The target was a bacterial ribosome-associated protein, possibly a single domain of it.

Target sequence: MVTYRITGGYIPLIQLLKALNWVEHGGEAQAAVSSGSVKCNGEVDYRKRLKVRPGDVVEFSGKQVRVIE

Starting minibinder sequence: SIVEGAKRLYQRKGLEAKTDEEAYAALTEFADWFDERPSNPRAKEAARVIGELYKTRYRNDSIVANLAQDLLNNAQ

Folding the sequences together gives this model.
Amino acid sequence: MVTYRITGGYIPLIQLLKALNWVEHGGEAQAAVSSGSVKCNGEVDYRKRLKVRPGDVVEFSGKQVRVIE
Amino acid sequence: SIVEGAKRLYQRKGLEAKTDEEAYAALTEFADWFDERPSNPRAKEAARVIGELYKTRYRNDSIVANLAQDLLNNAQ
């Protein structure tokens, strides 16, 4: 499983998707979240401003990442 | 007006924020407010003002500047 290291205690979901290049820009990330295409810890999450924390697993388009410190 | 009230409130919160987290929380509240009225021309104007204020006060790689840019893009 791919990991993504953060230093600030969390990363906003939209920023994570952009940082991984899973989307090209914030609008695409917002559309992905609002359409139900993103899972957090196995459950679809529609919250565009979700804070993703160490230990969380995010999935989009068959790709997964675990956020770590 | 309700829009002017929101604009002034979040301008003040942006100027008074002591940490990136405080600013991010405030900007998140404004972005949620704007999401309820994204086609309103006055709300778009307010979002441009708020987005520019928060974007210019924080590093380009900060969580605040990142959200502010998304807000600016949505207010187009």
């Amino acid at each position: 499983m791919v990991t993504y290291r953060i230093t600030g205690g969390y990363i906003p979901l939209i920023q994570l998707l952009k940082a991984l290049n899973w989307v090209e820009h914030g609008g695409e990330a917002q559309a992905a979240v609002s359409s139900g295409s993103v899972k957090c810890n196995g459950e679809v999450d529609y919250r565009k401003r979700l804070k993703v924390r160490p230990g969380d697993v995010v999935e989009f388009s068959g790709k997964q990442v675990r956020v770590i410190e | 007006s309700i829009v002017e009230g929101a604009k002034r409130l979040y301008q003040r919160k942006g100027l008074e924020a002591k940490t990136d987290e405080e600013a991010y929380a405030a900007l998140t509240e404004f972005a949620d407010w704007f999401d309820e009225r994204p086609s309103n021309p006055r709300a778009k104007e307010a979002a441009r003002v708020i987005g520019e204020l928060y974007k210019t006060r924080y590093r380009n790689d900060s969580i605040v500047a990142n959200l502010a840019q998304d807000l600016l893009n949505n207010a187009q």

Nothing here was measured: every structure and every effect on binding is a computed prediction.

The first variant carried Asp70→Gln in binder helix 4, where the aspartate formed a salt bridge with target Lys18. Predicted binding showed a loss relative to the baseline, meaning the best design so far, here the starting sequence. The variant could not be placed reliably on the target. Removing the charge opposite the lysine was the likely cause, and Asp70 stayed.

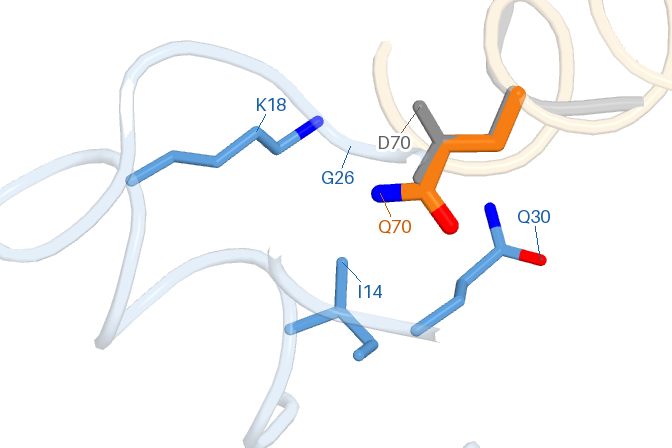
Asp70→Gln, laid onto the earlier design's pose, with the old side chain in gray, the new one in orange, and target Ile14, Lys18, Gly26 and Gln30 in blue. Throughout, dashed lines are the polar contacts of just the one model drawn; the text goes by what most predictions agree on, which may be fewer bonds.

Asn40→Asp changed a binder loop residue that had no consistent contact with the target. The variant was predicted to bind about as strongly as the baseline. The aspartate found no lasting partner either, suggesting that its charge lay too far away to matter. It was not carried forward.

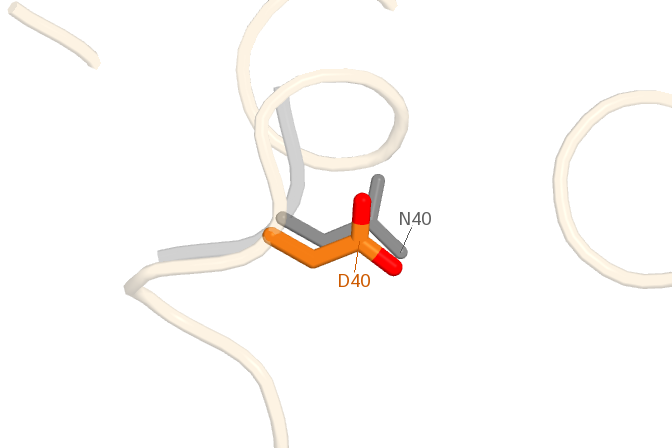
Asn40→Asp, with no target residue near enough to be drawn.

Asp20→Gly, in binder helix 2, removed a side chain that made no regular target contact. In the prediction, this binder far outperformed the baseline and took its place. Gly20 only grazed target Tyr10, but its neighbours gained contacts: binder Glu21 lay against target Lys51 and formed a salt bridge with target Arg53, while binder Tyr24 hydrogen-bonded to the backbone of target Arg49. Losing the aspartate may have let this stretch of helix settle more favorably against the target.

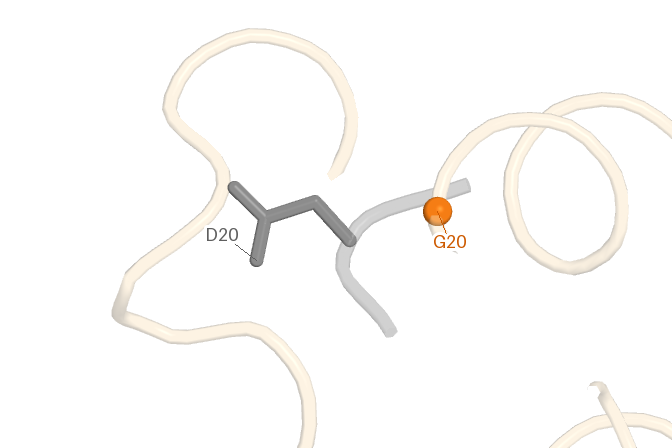
Asp20→Gly, with no target residue within drawing range.

Leu67→Tyr put an aromatic ring in binder helix 4, where leucine rested against target Arg49. Binding was expected to be much weaker than the baseline's. No dependable bound arrangement emerged, perhaps because the ring was too large for the space, and the replacement was dropped.

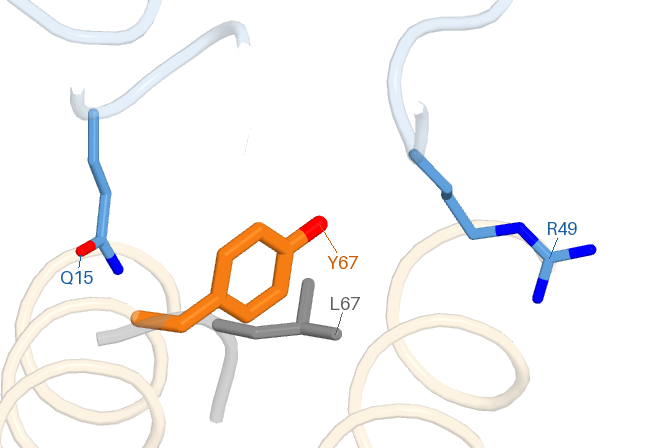
Leu67→Tyr beside target Gln15 and Arg49.

Glu21→Gln neutralized a binder helix 2 residue that lay against target Tyr10 and Lys51 and formed salt bridges with target Lys51 and Arg53. The variant was modelled as a weaker binder than the baseline. Glutamine kept only the tyrosine contact, and binder Tyr24 no longer rested against target Arg49. Since the amide is similar in size to the acid, charge was probably what mattered. Glu21 stayed.

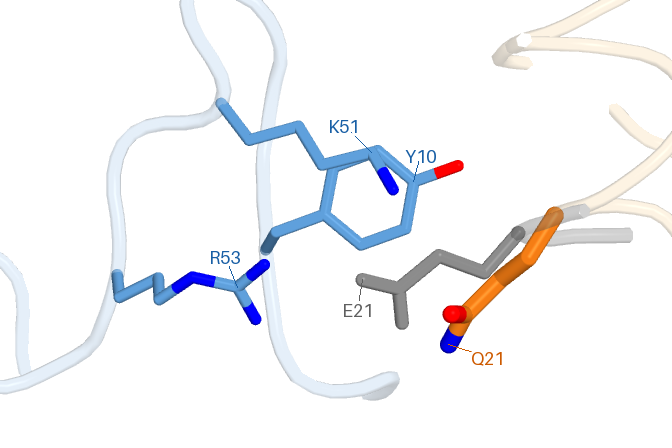
Glu21→Gln with target Tyr10, Lys51 and Arg53.

Asp70→Tyr replaced a binder aspartate that, in this baseline, only brushed target Ile14, Lys18 and Gln30. For predicted binding, the replacement was highly detrimental, and it was discarded. The variant had no trustworthy placement. Like glutamine, tyrosine removed a negative charge near the target lysine, and its bulk may have added to the cost.

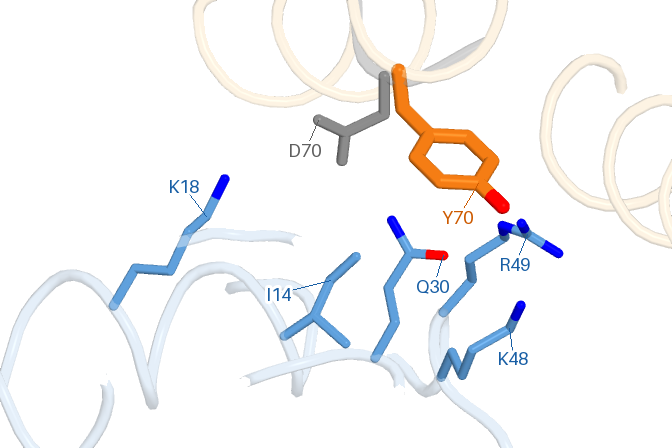
Asp70→Tyr, laid onto the earlier design's pose, with target Ile14, Lys18, Gln30, Lys48 and Arg49.

Asp32→Glu lengthened an acid in binder helix 2 that formed a salt bridge with target Arg49. The computed result was a large loss of binding relative to the baseline. Glutamate made only glancing contact with the arginine, and binder Tyr24 lost its packing there. Charge alone was apparently insufficient, as the extra methylene probably put the carboxylate out of position. Asp32 was retained.

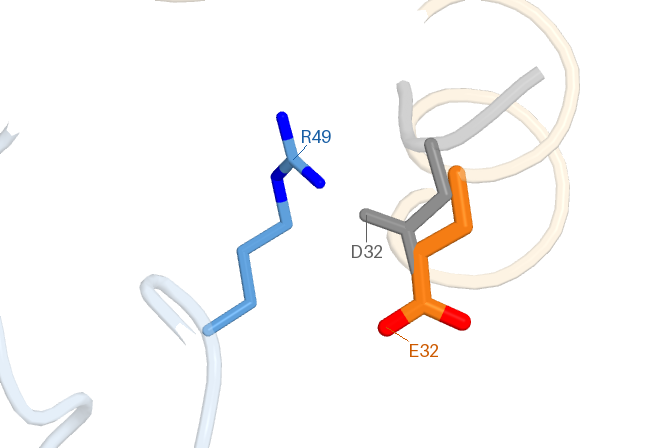
Asp32→Glu next to target Arg49.

Leu67→Met exchanged the binder leucine lying against target Arg49 for a longer, unbranched side chain. The variant was predicted to bind less strongly than the baseline and was set aside. Methionine still met the arginine, but the packing between that residue and binder Tyr24 disappeared. The longer chain may have nudged the arginine out of place.

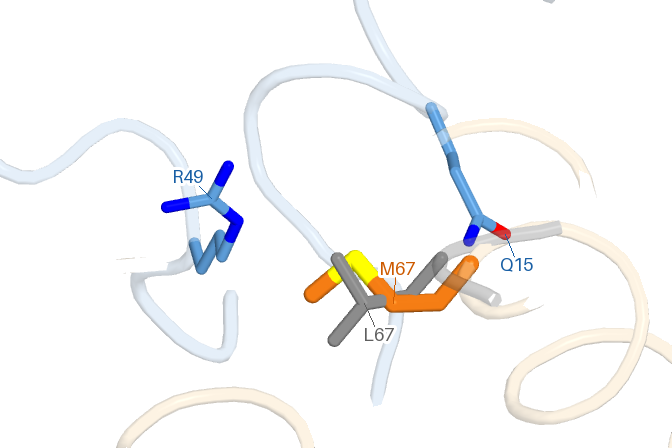
Leu67→Met with target Gln15 and Arg49.

Leu67→Val shortened the same binder side chain beside target Arg49. In the model, this binder underperformed the baseline by a wide margin and was not kept. Its position on the target was uncertain, so contacts offered no explanation. Valine possibly gave up leucine's reach without supplying any interaction in return.

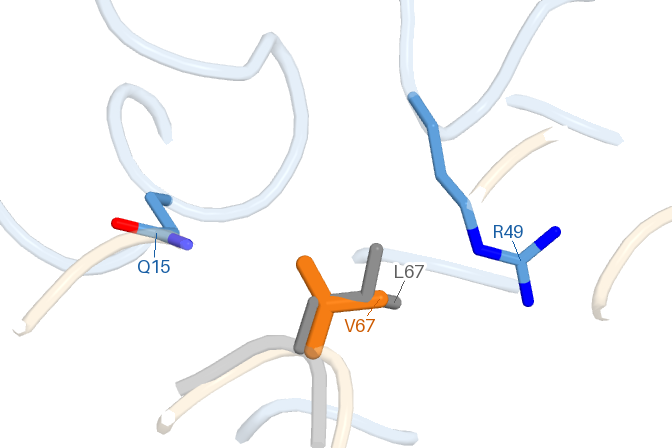
Leu67→Val near target Gln15 and Arg49.

Ile63→Leu moved a side-chain branch in binder helix 4, where isoleucine sat against target Tyr10 and Pro12 and made a backbone hydrogen bond to target Gln15. Expected binding was far weaker than the baseline's. No convincing complex was obtained. Because the two side chains match in size and are both nonpolar, shape seemed to be decisive, and Ile63 stayed.

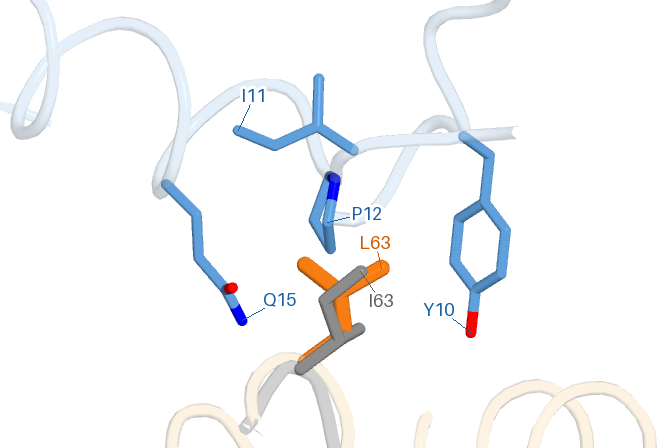
Ile63→Leu, laid onto the earlier design's pose, with target Tyr10, Ile11, Pro12 and Gln15.

Thr28→Ile altered a binder helix 2 residue in contact with target Arg49. The variant was predicted to be a much weaker binder than the baseline and was dropped. It had no well-defined placement. The larger, wholly nonpolar side chain may have crowded the arginine, although added bulk could not be separated from loss of the hydroxyl.

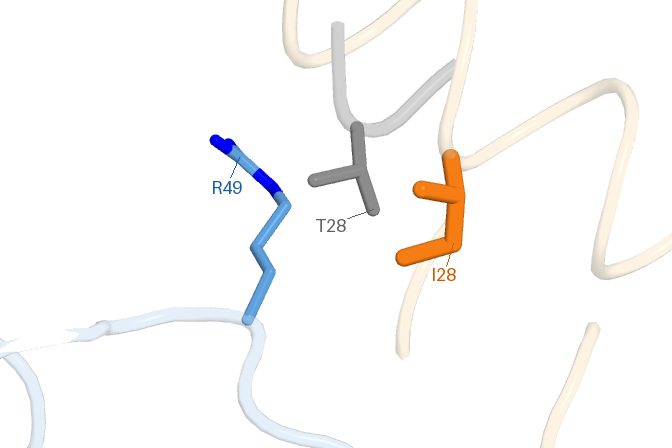
Thr28→Ile beside target Arg49.

Ala25→Asp added an acid to binder helix 2, where alanine lightly touched target Lys51. For modelled binding, the replacement was beneficial. Asp25 formed a salt bridge with that lysine, and turning a marginal contact into a charge pair was the likely source of the gain. The baseline now carried Gly20 and Asp25.

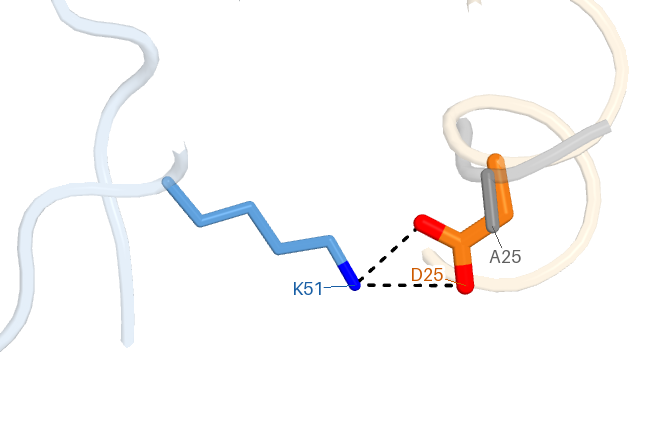
Ala25→Asp with target Lys51.

Ile63→Gln made a polar residue of the binder isoleucine that covered target Tyr10 and Pro12 and had a backbone hydrogen bond to target Gln15. The prediction was a large loss of binding relative to the baseline. Glutamine still reached the tyrosine and proline, but the hydrogen bond was gone, as was the contact of binder Asn66 with target Gln15. A flexible amide probably fitted those rings less snugly, so isoleucine again looked the better shape. It was retained.

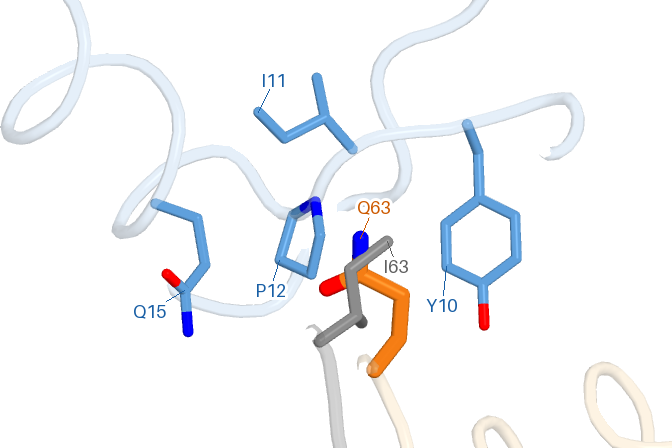
Ile63→Gln among target Tyr10, Ile11, Pro12 and Gln15.

Ala31→Asp introduced an acid where a binder helix 2 alanine nestled against target Arg49. The variant was computed to bind less strongly than the baseline. Asp31 formed salt bridges with target Lys48 and Arg49, and binder Asp70 also paired with the arginine, but binder Asp32 and Asp35 lost their bridges to it. The new acid seemed to compete with an existing network, and Ala31 stayed.

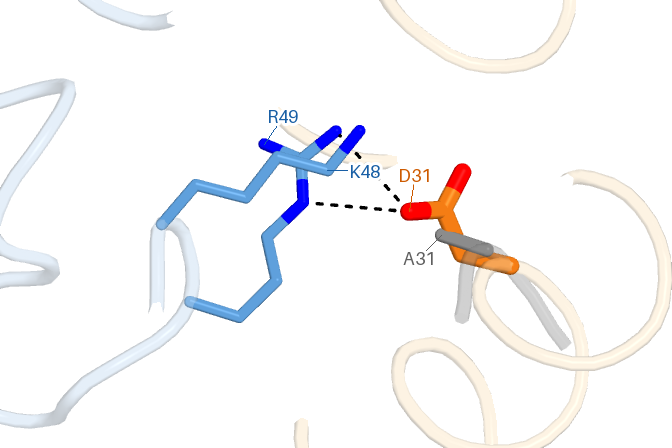
Ala31→Asp with target Lys48 and Arg49.

Asp32→Tyr put a neutral ring in place of a binder carboxylate paired with target Arg49. In the prediction, this binder fell far short of the baseline and was discarded. Tyrosine lay against the arginine, but the salt bridge was lost, along with the packing of binder Tyr24 there. Taken with the glutamate result, this suggested a need for both negative charge and a short side chain.

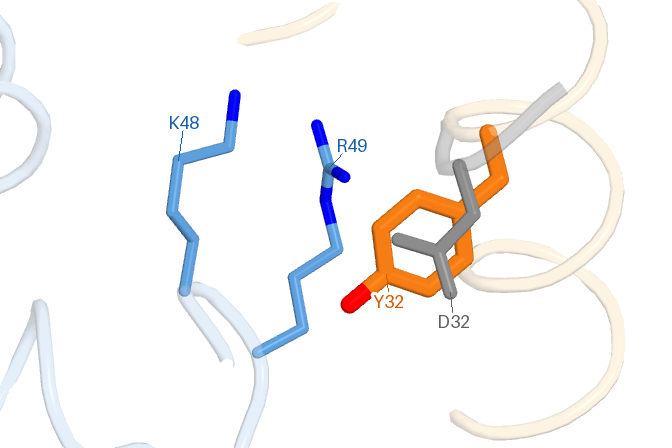
Asp32→Tyr near target Lys48 and Arg49.

Asp35→Asn neutralized the binder helix 2 residue that formed salt bridges with target Lys48 and Arg49. Binding was expected to be far weaker than the baseline's. Asparagine only skimmed the arginine, binder Tyr24 and Ala31 stopped resting against it, and Tyr24 lost its hydrogen bond to the arginine's backbone. This charge probably held the surrounding interface together, and Asp35 was kept.

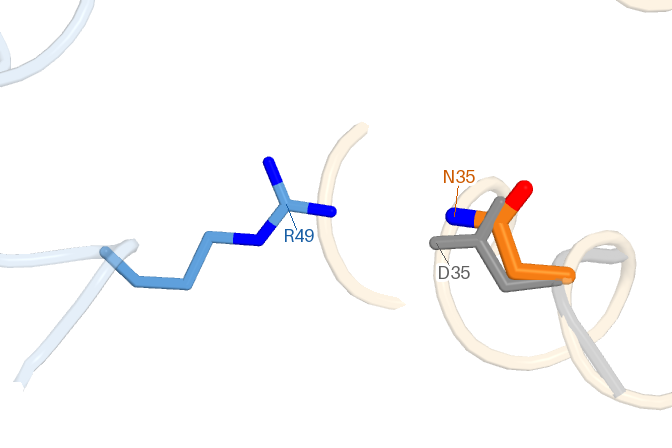
Asp35→Asn, with the old binder laid onto the new pose and target Arg49 drawn.

Leu67→Thr placed a small, hydroxyl-bearing side chain where the binder leucine leaned on target Arg49. The variant was modelled as a stronger binder than the baseline and was carried forward. Thr67 gave up the arginine contact and hydrogen-bonded to target Gln15, which no longer lay against binder Asn66. Valine has nearly the same shape and had fared much worse, so the hydroxyl was the likely reason.

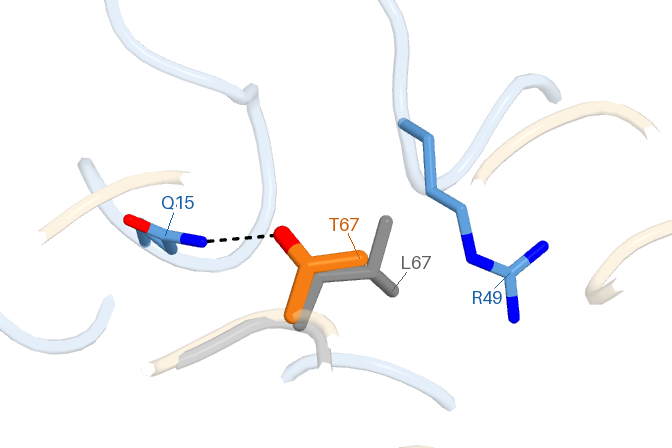
Leu67→Thr with target Gln15 and Arg49.

The best design overall combined Asp20→Gly, Ala25→Asp and Leu67→Thr. It was predicted to bind far better than the starting sequence, and its interface was modelled with confidence.

Final sequence: SIVEGAKRLYQRKGLEAKTGEEAYDALTEFADWFDERPSNPRAKEAARVIGELYKTRYRNDSIVANTAQDLLNNAQ

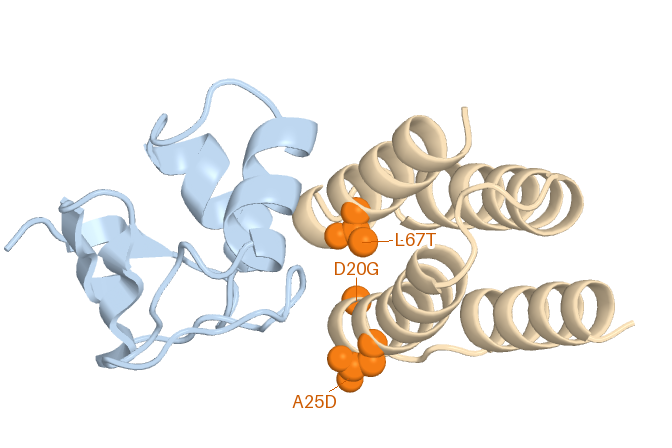
The whole final complex, with the target in pale blue, the binder in pale orange, and the side chains that differ from the start as orange spheres.

Overall, the predictions favored precisely placed acids facing the target's basic loop residues. On binder helix 2, these were Glu21 for target Lys51 and Arg53, Asp25 for target Lys51, Asp32 for target Arg49, and Asp35 for target Lys48 and Arg49. Binder Tyr24 and the small side chains of Thr28 and Ala31 also fitted around target Arg49, while glycine at binder position 20 appeared to help its neighbours engage.

On binder helix 4, the predictions favored isoleucine at 63 against target Tyr10 and Pro12, a small hydrogen-bonding side chain at 67 for target Gln15, and aspartate at 70 for target Lys18. Binder Asn74 hydrogen-bonded to target Gln30 but, like binder Tyr24, was never varied. The binder changes they disfavored were neutralizing the acids at 21, 32, 35 or 70, lengthening Asp32, adding a competing acid at 31, enlarging Thr28, reshaping Ile63, and placing tyrosine, methionine or valine at 67.